# Mutating a nanobody against ThiS

The target is the thiamine biosynthesis protein ThiS.

Target sequence: MNISVNGETREVAPGTALDTLVRTLTAAPSGVAAALNETVVPRAQWATTALSDGDRVEVLTAVQGG

Starting nanobody: AVQLQASGGGFVQPGGSLRLSCAASGFTSVLSPYGWFRQAPGKEREFVSAIVVGIGATYYADSVKGRFTISRDNSKNTVYLQMNSLRAEDTATYYCARKRYAGEFNPGDEGDYDVWGQGTQVTVSS

Computed backbone of the complex, before any changes:
Amino acid sequence: MNISVNGETREVAPGTALDTLVRTLTAAPSGVAAALNETVVPRAQWATTALSDGDRVEVLTAVQGG
Amino acid sequence: AVQLQASGGGFVQPGGSLRLSCAASGFTSVLSPYGWFRQAPGKEREFVSAIVVGIGATYYADSVKGRFTISRDNSKNTVYLQMNSLRAEDTATYYCARKRYAGEFNPGDEGDYDVWGQGTQVTVSS
């Protein structure tokens, strides 16, 4: 199935959970936010949030800058 | 089309206050950051402040920390920069910018922002 991740099309297996997708994008243990279809998804819900064809995913990793 | 509109600049005496506004259209992202930058004549553009509207995270340059406050309205289509205790050194053209897509975000890196508004002039003089 096809989803959008940070504006780029990505093919994933049907039923892929959000936590699995996030782990492929970043190894950061903290400082990561995710949203699905314009709704912020709390970290505690990533493993139970299944993706669907056409979903729009955003993943933000903030760098502590000066 | 995706557009940004900055407004609220003007003339103010030292110690005064102004509030800048940045109105966005055409955006659907909740993790896409807004940034404020400024440029004085003969100087490089510098970072002022940033916000990630959907989670409320805020960032400030050291030179403005404690004096400037970035915020958002309830619709999340407009961000504000409240500038207090203004100094002559704050005189600049202020630019609103946005990173269209999330990903790795460095608030102080102007290269991370890919949509820029027109500038609004802020002049602090006695």

All structures and binding effects described here come from computation, not from measurement.

1. The predicted interaction between the target and the Val30Tyr, Gly103Met variant suffers. In the starting binder, Val30 of CDR1 rests against target Glu38 and hydrogen-bonds through its backbone to target Glu58, while Gly103 of CDR3 pairs backbone to backbone with target strand residues Val59 and Thr61. The variant cannot be placed reliably, so crowding by either larger side chain is only a guess. The starting design remains the parent sequence.

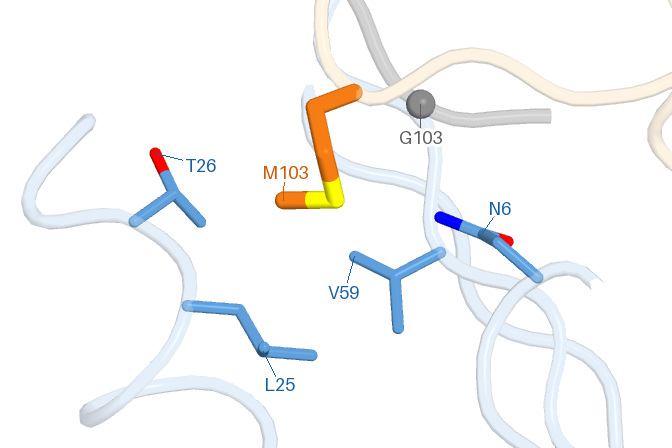
Gly103Met near target Asn6, Leu25, Thr26 and Val59, with the old side chain gray, the new one orange and target residues blue. Dashes in these pictures mark polar contacts in a single prediction; only those that persist from model to model count as bonds in the text.

2. With Val52Gly and Phe105Gln, this binder is predicted to grip the target far worse. Both original side chains lie against target Leu60, and the Phe105 backbone bonds to target Thr61 and Val63. No dependable bound structure emerges, but stripping hydrophobic cover from that leucine is a plausible cause.

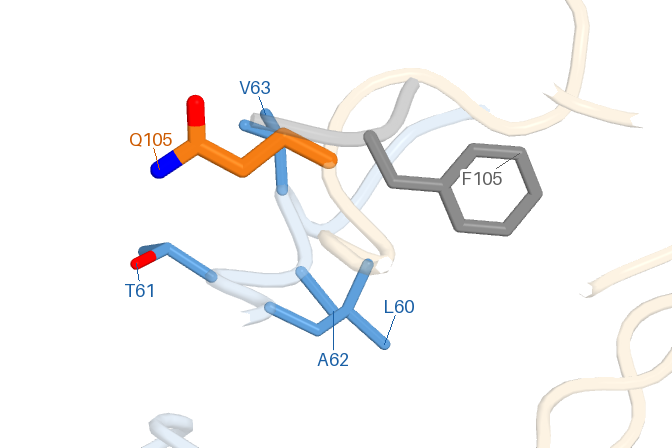
Phe105Gln, overlaid on the parent's pose, beside target Leu60 through Val63.

3. Here is the call for Leu31Ile with Ala102Ser: computed binding is down. Binder Leu31 contacts target Ala33, Ala34, Ala35, Glu58 and Leu60. Isoleucine, which branches closer to the backbone, gains target Val59 but loses Leu60 and a backbone hydrogen bond to Glu58. Polar Ser102 only grazes the Leu60 that alanine leaned on. Either mutation could be responsible, and neither is kept.

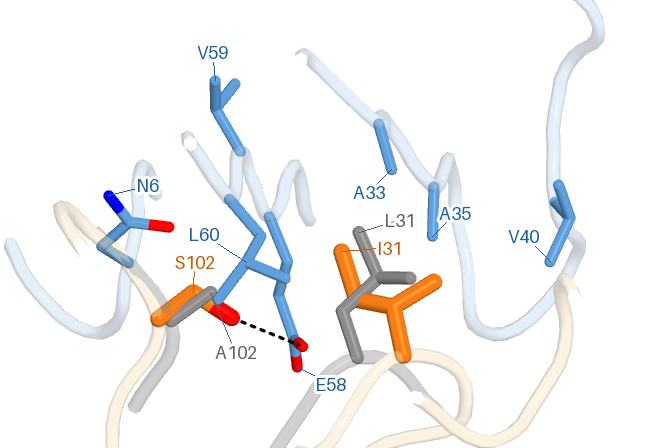
Leu31Ile and Ala102Ser among target Ala33, Ala35, Glu58, Val59 and Leu60.

4. Modelled binding to the target under Ser29His and Phe105Thr is roughly preserved. Binder position 29 trades a hydrogen bond to target Glu58 for packing against it. Thr105 retains the contact with target Leu60 and the backbone bonds, so these do not require an aromatic ring. The parent sequence stands.

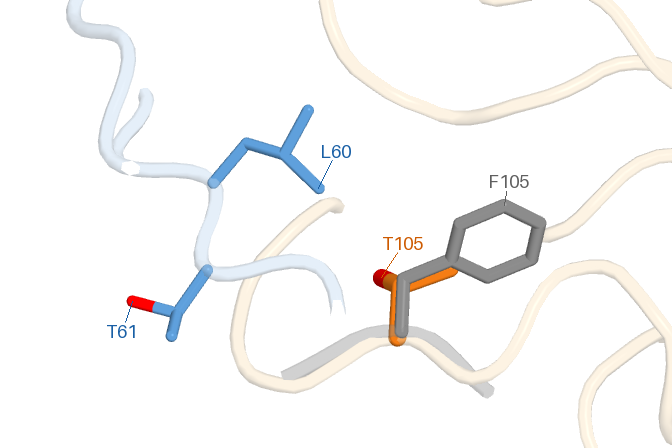
Phe105Thr beside target Leu60 and Thr61.

5. The predicted interaction between the target and the Phe105Trp variant benefits. Tryptophan keeps the backbone bonds and the contact with target Leu60, and also reaches target Ala62. Binder Pro33 now meets Leu60 too, and binder Asn106 meets target Gln64. The broader ring probably covers this nonpolar stretch of strand more fully. Phe105Trp joins the parent sequence.

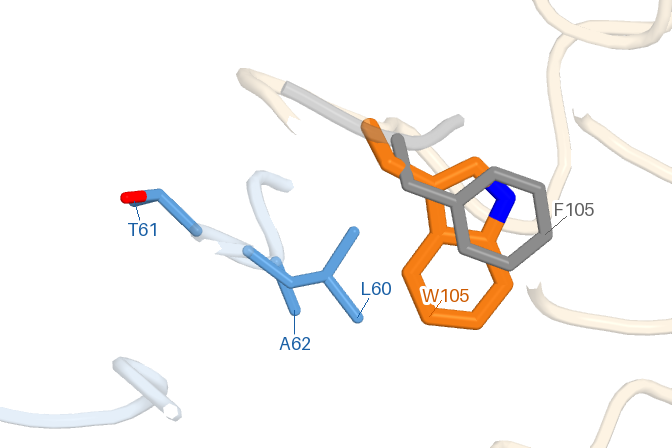
Phe105Trp beside target Leu60, Thr61 and Ala62.

6. With Gly111Ser, this binder is expected to grip the target about the same. Neither residue at this CDR3 position makes lasting contact with the target, though binder Asn106 slips off target Gln64. This step leaves the parent sequence unchanged.

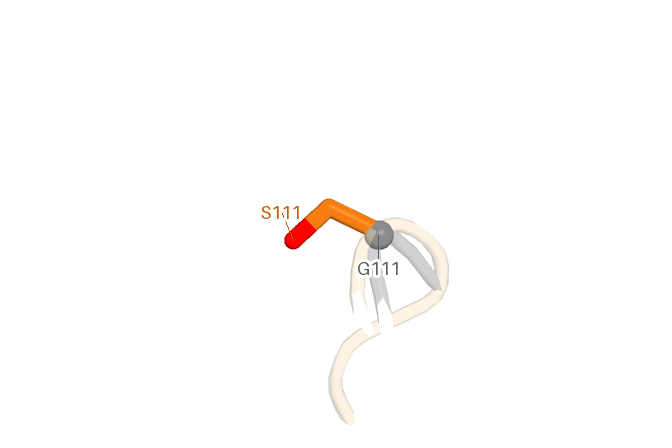
Gly111Ser, with no target residue close enough to draw.

7. For Ile55Met with Ala102Asn, the call is that computed binding is sharply down. In the parent, Ile55 of CDR2 sits on target Ala33 and Val40, and Ala102 on target Leu60. A more flexible chain at 55 or a larger, polar one at 102 may suit these hydrophobic surfaces poorly, but the variant's placement is too uncertain to tell.

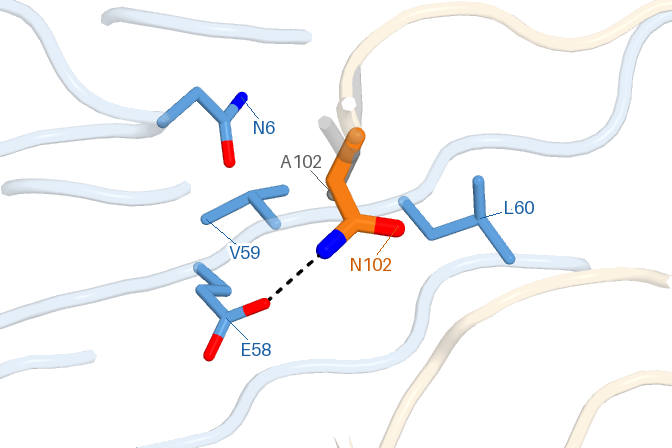
Ala102Asn near target Asn6, Glu58, Val59 and Leu60.

8. Modelled binding under Val30Gln and Leu31Met is impaired. Gln30 merely brushes target Glu38, where valine sat firmly. Met31 still contacts target Ala33 through Ala35 and Glu58 but loses Leu60, and binder Tyr101 leaves target Gly7. As in step 3, leucine's shape seems to matter, although neither step isolates it.

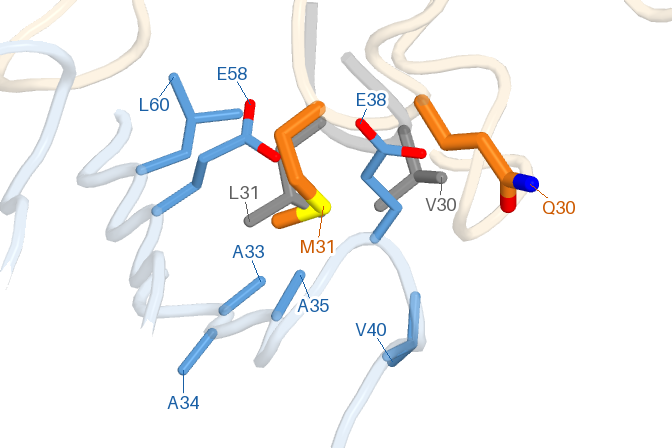
Leu31Met and Val30Gln among target Ala33 through Ala35, Glu38, Glu58 and Leu60.

9. The predicted interaction between the target and the Asn106Trp variant is essentially unaffected. Like asparagine, Trp106 lies against target loop residues Val63 and Gln64. It also gains target Ala62, but binder Trp105 loses that contact, so the added bulk appears simply to pass it between neighbours. Asn106 stays.

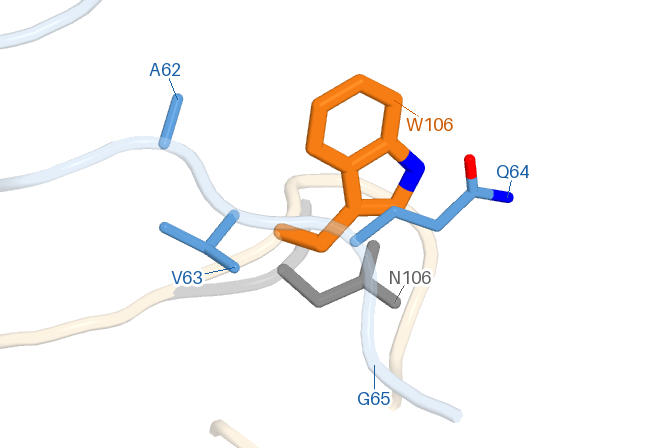
Asn106Trp beside target Ala62 through Gly65.

10. With Leu31Trp and Trp105Tyr, this binder is predicted to grip the target far worse. Both parent residues touch target Leu60, and the variant yields no trustworthy arrangement. Tryptophan may be too bulky for leucine's seat on the target alanines, and tyrosine may give up the reach to target Ala62.

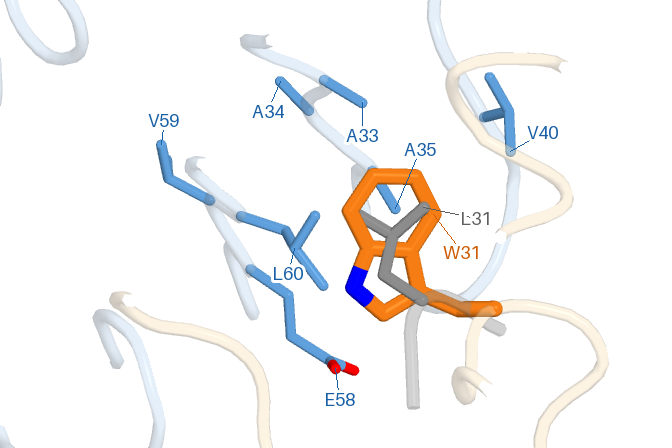
Leu31Trp near target Ala33 through Ala35, Val40, Glu58 and Leu60.

11. Here is the call for Leu31Gln with Pro107Tyr: computed binding is far down. Binder Pro107 only skims target Val63, whereas Leu31 occupies a largely nonpolar patch, where an amide would probably be costly to bury. Losing proline could also loosen CDR3. Without a reliable model of this complex, both explanations stay open.

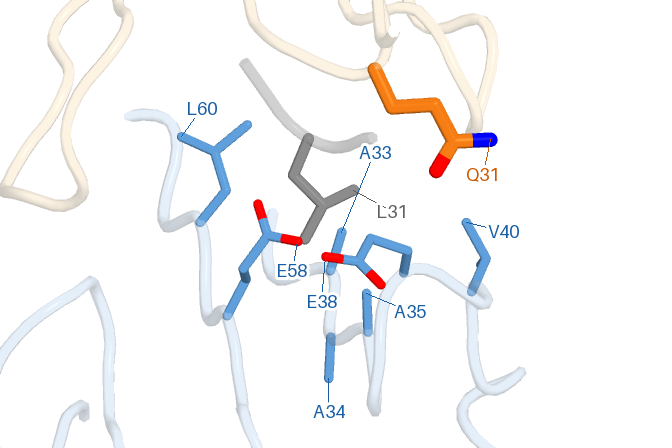
Leu31Gln, overlaid on the parent's pose, near target Ala33 through Ala35, Glu58 and Leu60.

12. Modelled binding under Ser29Gly and Glu104Ile is improved. Binder Glu104 hardly meets target Thr61 and Val63, while isoleucine settles onto Val63, replacing a charge with a hydrophobic partner. Gly29 gives up the hydrogen bond to target Glu58, which thus appears dispensable. The new packing is a plausible explanation, but the mutations are not tested apart. Both enter the parent sequence.

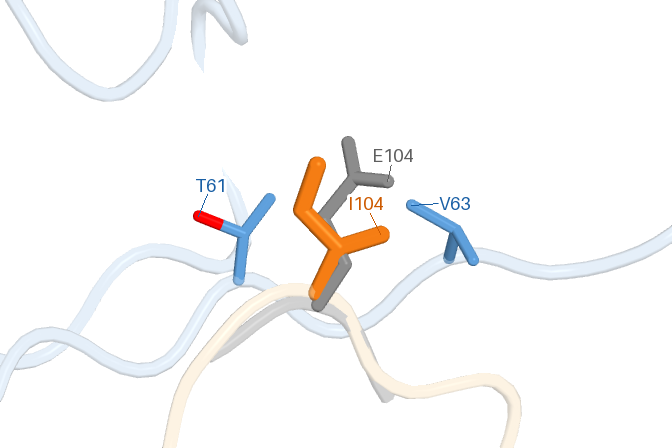
Glu104Ile beside target Thr61 and Val63.

13. The predicted interaction between the target and the Val53Pro, Gly111Ser variant benefits. Neither position engages the target steadily before or after, so contacts do not explain the gain. Gly111Ser made little difference in step 6, which hints that proline helps, perhaps by stiffening CDR2, but that test used an earlier parent. Both mutations are carried forward.

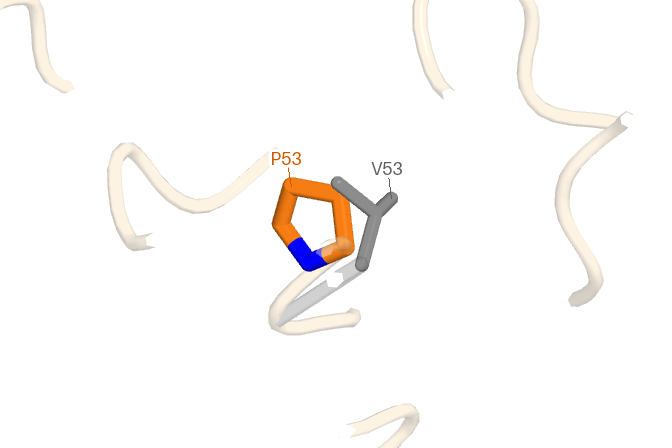
Val53Pro, with no target residue close enough to draw.

14. With Gly29Arg and Gly103Leu, this binder is expected to grip the target far worse. Arg29 lies against target Glu58, and Leu103 against target Leu25 and Val59. However, position 103 loses its backbone bond to Val59, and binder Ala102 comes off target Leu60. A bulky side chain at 103 may pry CDR3 from the strand, a reading that also fits step 1.

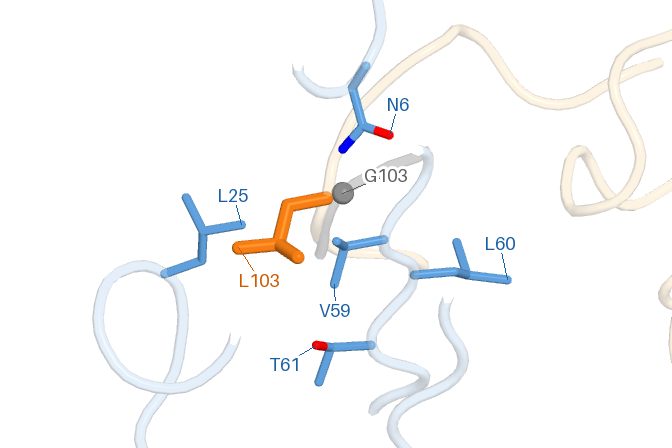
Gly103Leu among target Asn6, Leu25 and Val59 through Thr61.

15. For Tyr59Thr with Ala102Ile, computed binding is steeply down. Binder position 59 loses only a glancing contact with target Ala62. Ile102 keeps target Leu60, adds Glu58 and Asn6, and bonds to Asn6 through its backbone. Yet binder Tyr101 leaves target Asn6 and Gly7, and binder Gly103 loses its bond to target Val59. The larger residue seems to gain contacts by displacing its neighbours.

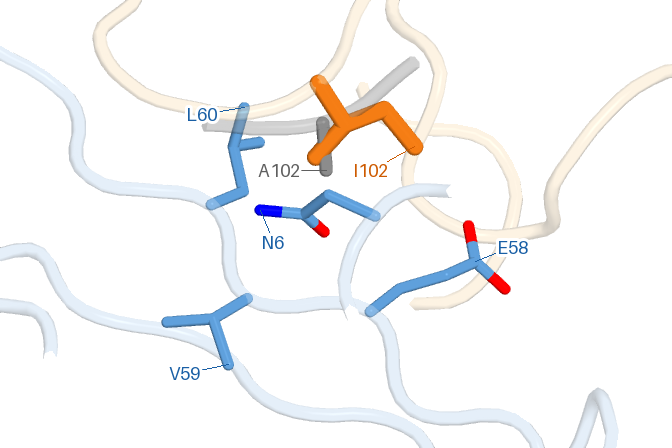
Ala102Ile among target Asn6, Glu58, Val59 and Leu60.

16. Modelled binding under Val52Ile and Ile104Gly is impaired. Binder position 52 still rests on target Leu60, but Gly104 has no side chain to cover target Val63 and only grazes Thr61. This supports the reading of step 12, though a cost from the larger Ile52 cannot be excluded.

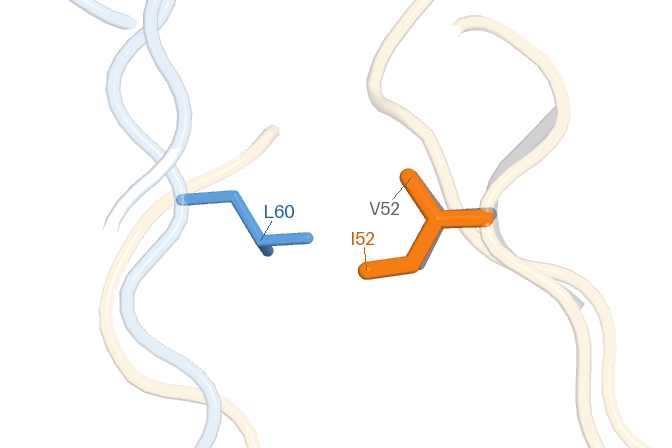
Val52Ile beside target Leu60.

17. The predicted interaction between the target and the Val30Gln, Asn106Leu variant suffers. Gln30 retains valine's contacts with target Glu38 and Glu58, while Leu106 keeps target Val63 and exchanges Gln64 for Gly65. These small shifts do not clearly explain the loss, and neither mutation is adopted.

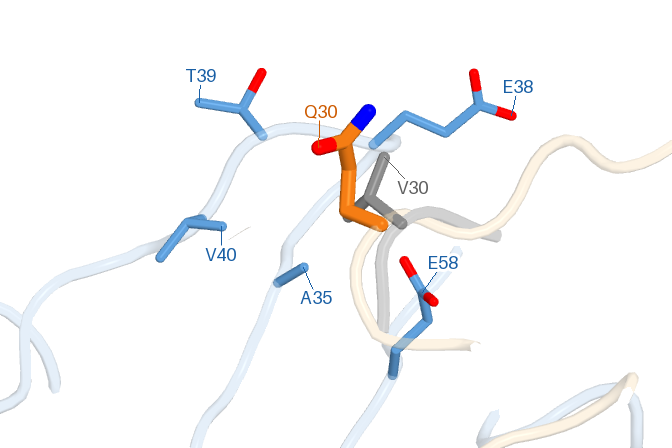
Val30Gln near target Ala35, Glu38, Val40 and Glu58.

The best design is the parent sequence from step 13, carrying Ser29Gly, Val53Pro, Glu104Ile, Phe105Trp and Gly111Ser. It is predicted to bind far better than the start, and its interface is modelled with confidence.

Final nanobody: AVQLQASGGGFVQPGGSLRLSCAASGFTGVLSPYGWFRQAPGKEREFVSAIVPGIGATYYADSVKGRFTISRDNSKNTVYLQMNSLRAEDTATYYCARKRYAGIWNPGDESDYDVWGQGTQVTVSS

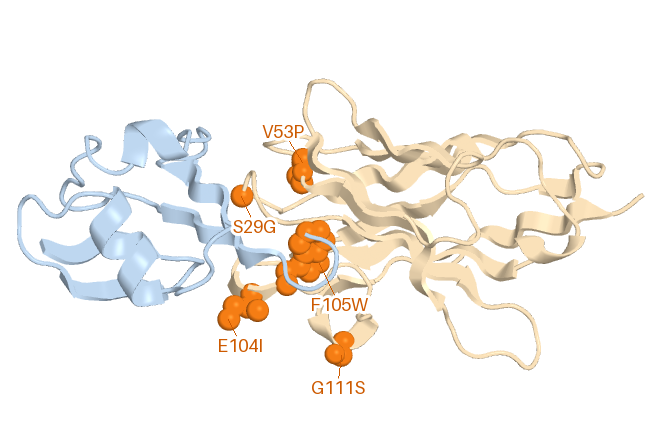
The final complex, with the target pale blue, the binder pale orange and side chains that differ from the start as orange spheres.

The predictions favor a binder that pairs its backbone at positions 103 and 105 with target Val59, Thr61 and Val63, and surrounds target Leu60 with nonpolar side chains: Leu31, Pro33, Val52, Ala102 and Trp105. Binder Val30, Ile55, Tyr101 and Asn106 complete the interface. The clearest preference, isolated by a single mutation, is tryptophan over phenylalanine at 105. Paired mutations suggest leucine at 31, alanine at 102, glycine at 103, a hydrophobic residue at 104 to meet target Val63, and possibly proline at 53.

The predictions disfavor designs that add bulk at binder positions 102 or 103, reshape Leu31 or make it polar, put glutamine or tyrosine at 30, or remove the side chain at 52 or 104, though each warning rests on paired mutations. Extra packing appears worthwhile only while the backbone pairing with the target survives.